A lone tyrosine on a helix is the landmark of this site, which also includes several nonpolar side chains, two glutamates and a run of four arginines. The target is a PadR family transcriptional regulator from Herbiconiux, possibly just one domain of it, and the binder is a nanobody.

Target sequence: MEPLQRVTPPTVDVLALLLESAGPAFGLDIMKRSGRPSGTVYPILERLERQGWITSEWEEHTDTQLRRRRLYTFTPEGAAAARALLAAHPRP

Starting nanobody: EVQLLESGGGLVQAGDSLRLSCAASGRTSRTEAMGWFRQAPGKEREFVAAIVWSNGNTYYADSVKGRFTISRDNAKNTVYLQMNSLKPEDTAIYYCAAAFEFDESYYDQEKFYAYWGQGTQVTVSS

All structures here are models, and computation, not experiment, decides whether a substitution helps binding, harms it or leaves it alone. Residues are numbered sequentially along each chain, not by an antibody scheme. Each variant is made from, and compared with, the best design so far, called the parent.

We begin with R27W and R30E in CDR1, plus F102E in CDR3. The binder's Arg27 and Arg30 form salt bridges with the target's Glu46 and Glu49 respectively, while Phe102 rests against its Arg67. The variant ranks far worse and cannot be docked with confidence. Removing positive charge beside two glutamates may contribute, but no substitution is isolated.

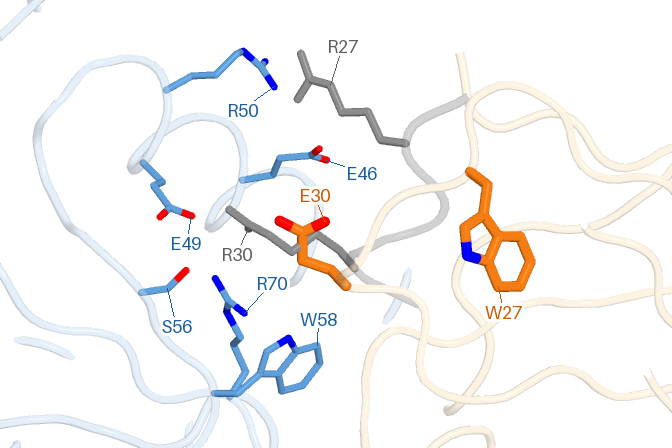
R30E and R27W near target Glu46, Glu49 and Arg70, overlaid on the parent's pose, with old side chains gray, new ones orange and target residues blue. Throughout, dashed lines are the polar contacts of just the one model drawn; the text goes by what most predictions agree on, which may be fewer bonds.

A114E replaces a CDR3 alanine that just grazes the target's Ser38 and Gly39. Predicted affinity is lower, and the binding mode becomes uncertain. There may be little room for a long, charged side chain against this helix.

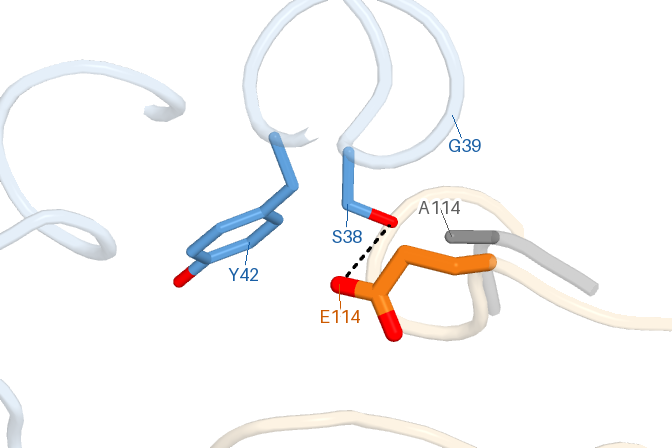
A114E with target Ser38, Gly39 and Tyr42.

E101Y alters a CDR3 glutamate that hydrogen-bonds to the target's Tyr42 and to the backbone of Leu28 and Arg70. This variant badly underperforms in silico, with no reliable placement. Tyrosine presumably gains too little to repay the loss of those bonds.

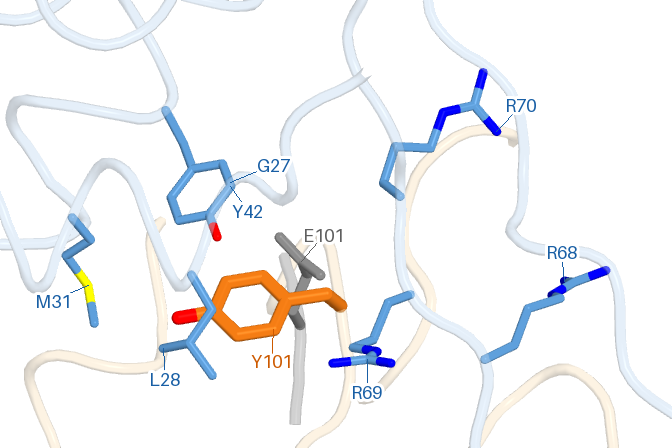
E101Y with target Leu28, Met31, Tyr42 and Arg70.

In CDR1, E32Y replaces a glutamate that holds the target's Arg68 through a salt bridge, a backbone hydrogen bond and close contact. It ranks worse, and the model settles on no trustworthy complex. A neutral ring is probably a poor substitute for an acid beside this arginine-rich loop.

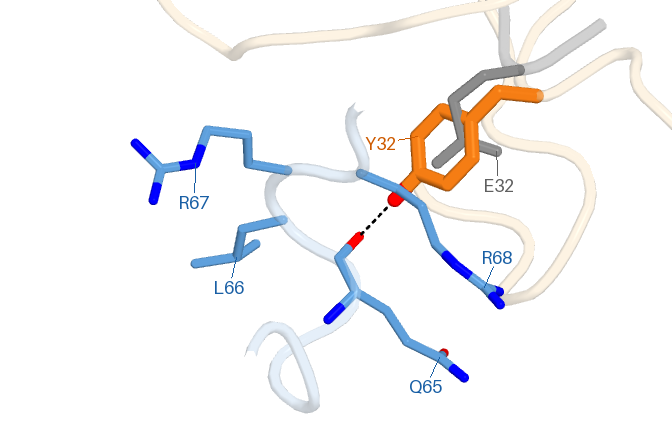
E32Y with target Gln65, Leu66, Arg67 and Arg68.

Next door, T31I changes a threonine that only brushes the target's Arg68. Predicted affinity is higher, and this variant becomes the parent. Ile31 makes no persistent target contact, so any benefit is probably indirect, perhaps through loop shape. The binder's Arg30 gains a hydrogen bond to target Ser56 and its Glu32 meets Trp58, although its Asp103 loses a salt bridge to Lys32.

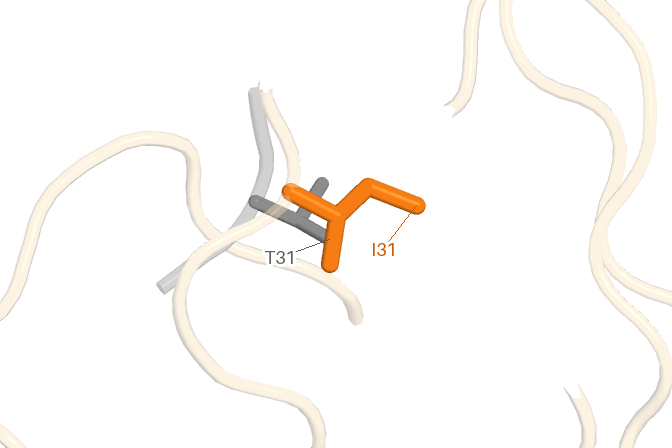
T31I, with no target residue near enough to draw.

R30Y acts on an arginine that pairs with the target's Glu49 and bonds to Ser56, but also lies against the like-charged Arg70. The variant outperforms the parent in silico and takes its place. Tyr30 hydrogen-bonds to Glu49 and Ser56 and still contacts Arg70, while the binder's Arg27 picks up the salt bridge to Glu49. Tyrosine likely keeps the useful polar contacts without the repulsion.

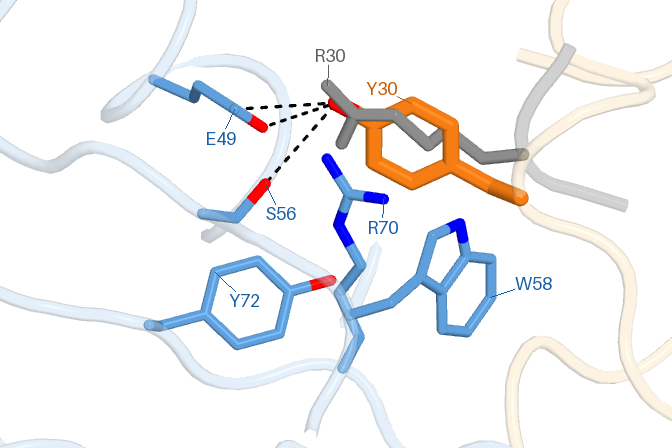
R30Y with target Glu49, Ser56, Trp58 and Arg70.

E101F, E104D and K111Q come together in CDR3. The parent's Glu101 bonds to the target's Leu28 backbone and Tyr42, Glu104 has no lasting partner, and Lys111 lies against Pro37 with its backbone bonded to Ser38. The combination ranks far worse. With no dependable model of the complex, we cannot assign the loss to one substitution.

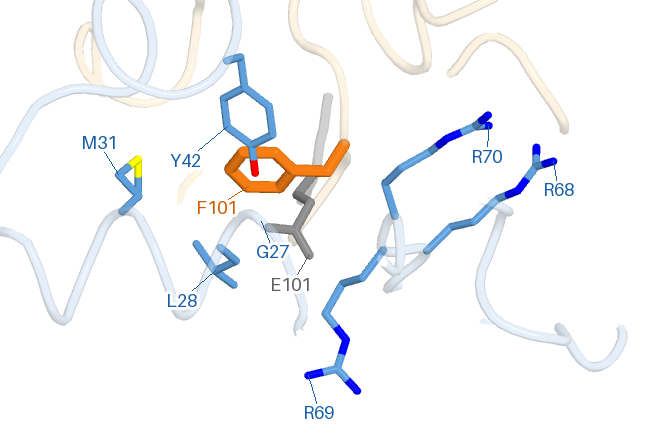
E101F with target Gly27, Leu28, Met31 and Tyr42.

Another variant combines E101F and K111Q with F112Q. Besides the contacts just described, this involves those of Phe112, which touches the target's Leu28 and bonds through its backbone to Ser38. Predicted affinity is much lower, and the docking is unreliable. Glutamine may cover a nonpolar surface poorly, though the other two substitutions confound that reading.

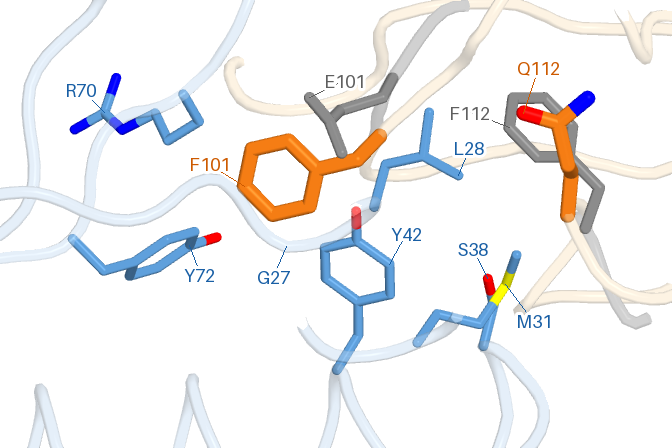
E101F and F112Q on the parent's pose, with target Leu28, Met31, Ser38 and Tyr42.

In CDR2, S54V replaces a serine nestled against the target's Arg68. The variant underperforms in silico. Val54 only skims Leu66 and Arg67, and the binder loses backbone hydrogen bonds from Ile31 to Arg68 and from Lys111 and Phe112 to Ser38. A branched, nonpolar side chain may nudge the nanobody out of position.

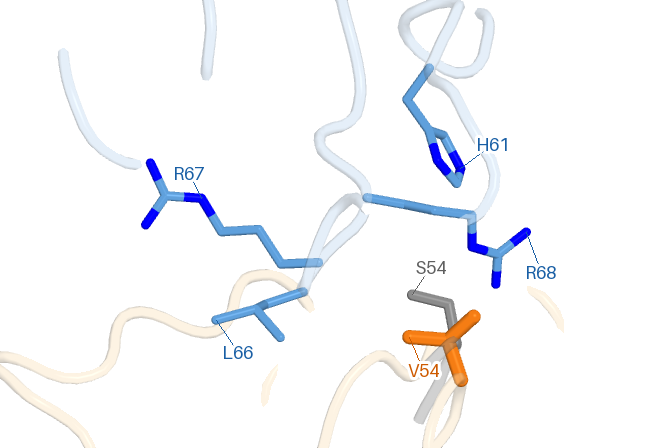
S54V with target Leu66, Arg67 and Arg68.

D103M, Y113H and A114G all fall in CDR3. There Asp103 contacts the target's Leu28, Tyr113 lightly touches Ser38 and Gly39, and Ala114 now sits against Ser38 and Tyr42. The ranking is far worse, and no convincing complex emerges. Lost charge, lost contact and a more flexible backbone are all possible causes.

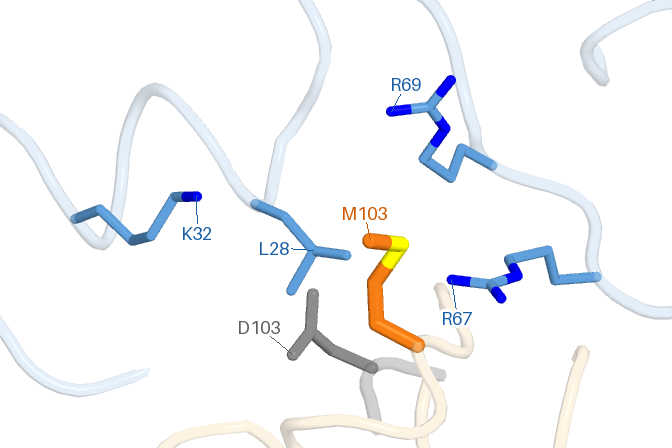
D103M with target Leu28, Lys32, Arg67 and Arg69.

D103N, made alone, turns that aspartate beside the target's Leu28 into an amide of similar shape. Predicted affinity is lower. Asn103 still touches Leu28, but the binder's Phe112 no longer does, and its Arg27 and Tyr30 lose bonds to Glu49 and Ser56 respectively. The negative charge may matter because the target's Lys32 and Arg67 are nearby.

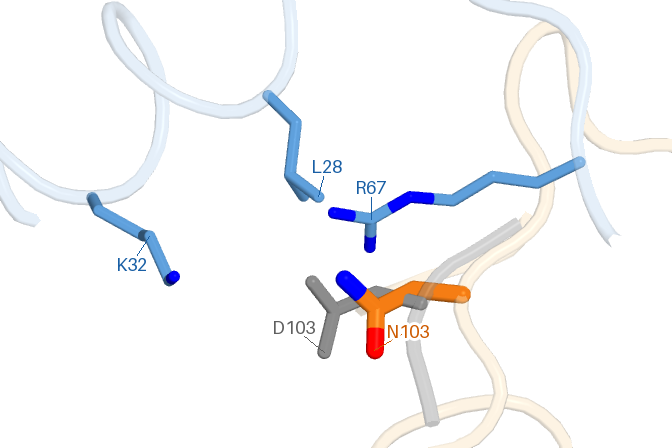
D103N with target Leu28, Lys32 and Arg67.

Now consider K111S, F112T and Y115L. The binder's Lys111 and Phe112 contact the target's Pro37, Ser38 and Leu28, and Tyr115 hydrogen-bonds to Glu46. This variant ranks far worse, and its position on the target is unresolved. All three side chains shrink and Tyr115's hydroxyl disappears, so the combined loss of contact is a plausible cause.

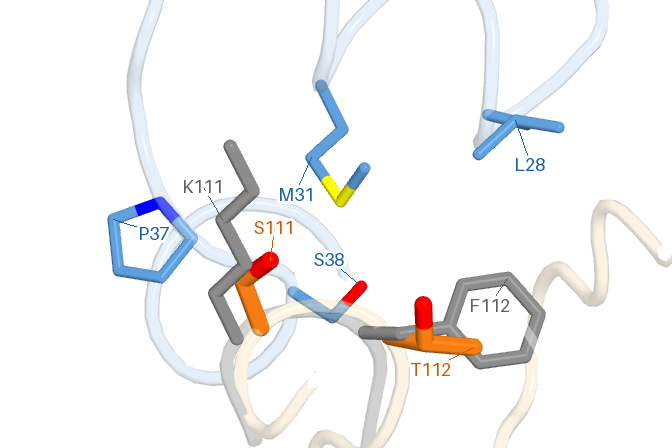
K111S and F112T on the parent's pose, with target Leu28, Met31, Pro37 and Ser38.

Y30D replaces the CDR1 tyrosine that bonds to the target's Glu49 and Ser56 and leans on Arg70. It underperforms by a wide margin in silico. Asp30 does form a salt bridge with Arg70, but both hydrogen bonds vanish, as do backbone bonds to Arg67 and Arg68 elsewhere. One new ion pair apparently cannot make up for a short side chain that also brings negative charge near Glu49.

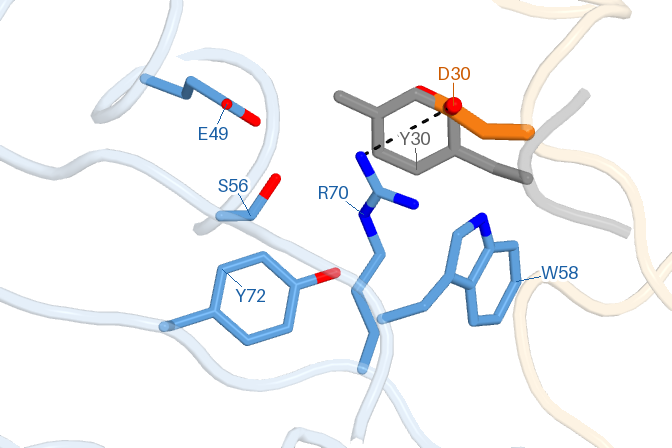
Y30D with target Glu49, Ser56, Trp58 and Arg70.

S29Y, E32Y and E101Y introduce three tyrosines. The binder's Ser29 makes glancing contact with the target's Trp58 and Arg68, Glu32 pairs with Arg68, and Glu101 bonds to Leu28 and Tyr42. Predicted affinity falls sharply, with no credible docking. E32Y and E101Y each ranked worse alone, so we learn little about S29Y.

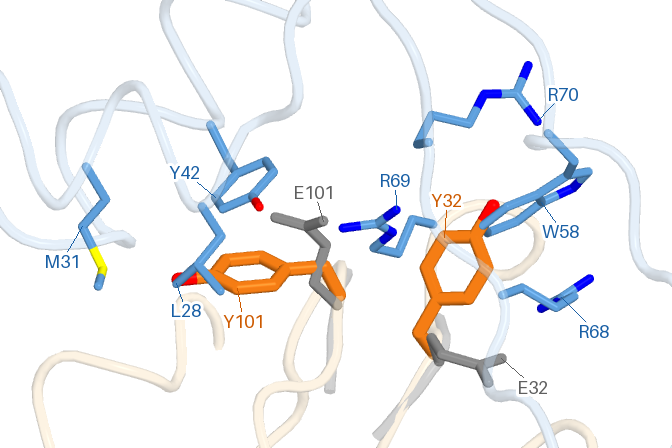
E101Y and E32Y on the parent's pose, with target Leu28, Tyr42, Trp58 and Arg68.

D103F puts a ring in place of the aspartate touching the target's Leu28. The variant ranks far worse and has no well-defined binding mode. Phenylalanine removes the charge, as asparagine did, and its bulk may explain the larger penalty.

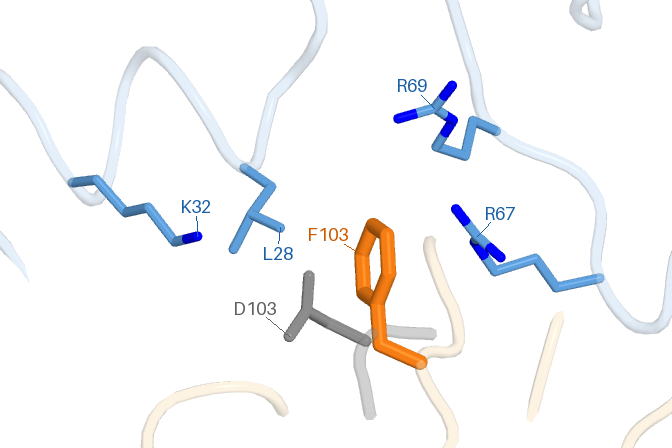
D103F with target Leu28, Lys32, Arg67 and Arg69.

F100M, E101F and E104D are combined in CDR3. The parent's Phe100 rests against the target's Tyr42, Glu101 bonds to Tyr42 and the Leu28 backbone, and Glu104 lacks a stable contact. Predicted affinity is far higher, making this the new parent. Met100 keeps the Tyr42 contact, and Phe101 settles among Gly27, Leu28, Met31, Ser38, Val41, Tyr42 and Leu45. Asp104 forms a salt bridge with Arg67, and the binder's Glu32 shifts from Arg68 to Arg67.

Filling that largely nonpolar pocket is an attractive explanation, but no substitution can claim the credit alone. E101F and E104D ranked far worse when accompanied by K111Q instead of F100M. The ring may need methionine beside it, Lys111 may need to stay, or both.

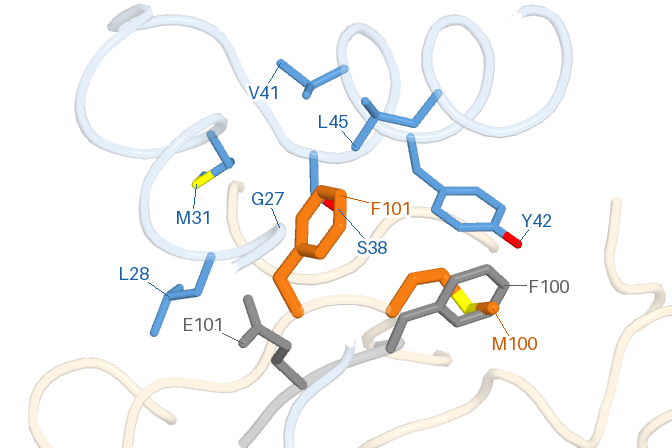
E101F and F100M with target Leu28, Met31, Val41, Tyr42 and Leu45.

This design is the best overall. It carries R30Y, T31I, F100M, E101F and E104D, ranks far better than the starting nanobody and has a confidently modelled interface.

Final nanobody: EVQLLESGGGLVQAGDSLRLSCAASGRTSYIEAMGWFRQAPGKEREFVAAIVWSNGNTYYADSVKGRFTISRDNAKNTVYLQMNSLKPEDTAIYYCAAAMFFDDSYYDQEKFYAYWGQGTQVTVSS

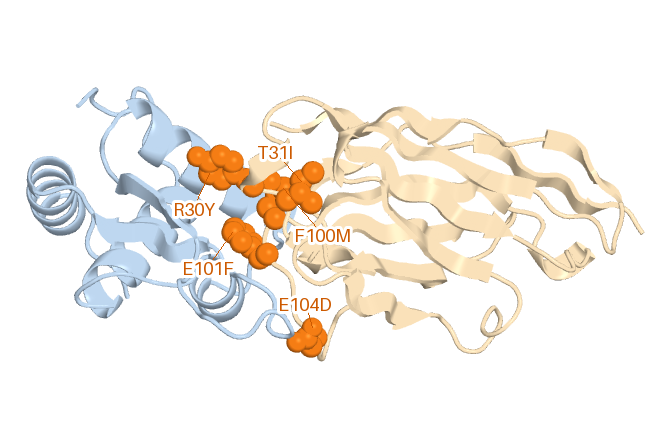
The final complex, with the target pale blue, the binder pale orange and side chains that differ from the start as orange spheres.

The predictions favor a binder with a nonpolar center and well-matched charges around it. At the center, binder Phe101 fills the pocket lined by the target's Leu28, Met31, Val41, Tyr42 and Leu45, in company with Met100 against Tyr42. Binder Lys111 and Phe112 cover the adjacent surface around Met31, and a small Ala114 fits beside Ser38, although of these three only position 114 was tested alone.

The target's basic residues are best met by acids: binder Glu32 and Asp104 at Arg67, and Asp103 at Lys32. Its Glu46 and Glu49 are met by binder Arg27, with Tyr115 also bonding to Glu46. Binder position 30, between target Glu49 and Arg70, does best with a neutral tyrosine. Position 54 prefers a small, polar serine against Arg68, and isoleucine at 31 seems to help indirectly.

The predictions argue against an acid at binder position 30 or 114, valine at 54, and removing the charge at 32 or 103. Tyrosine at 101 also fares poorly, and phenylalanine there is favored only together with Met100, Asp104 and an unchanged Lys111.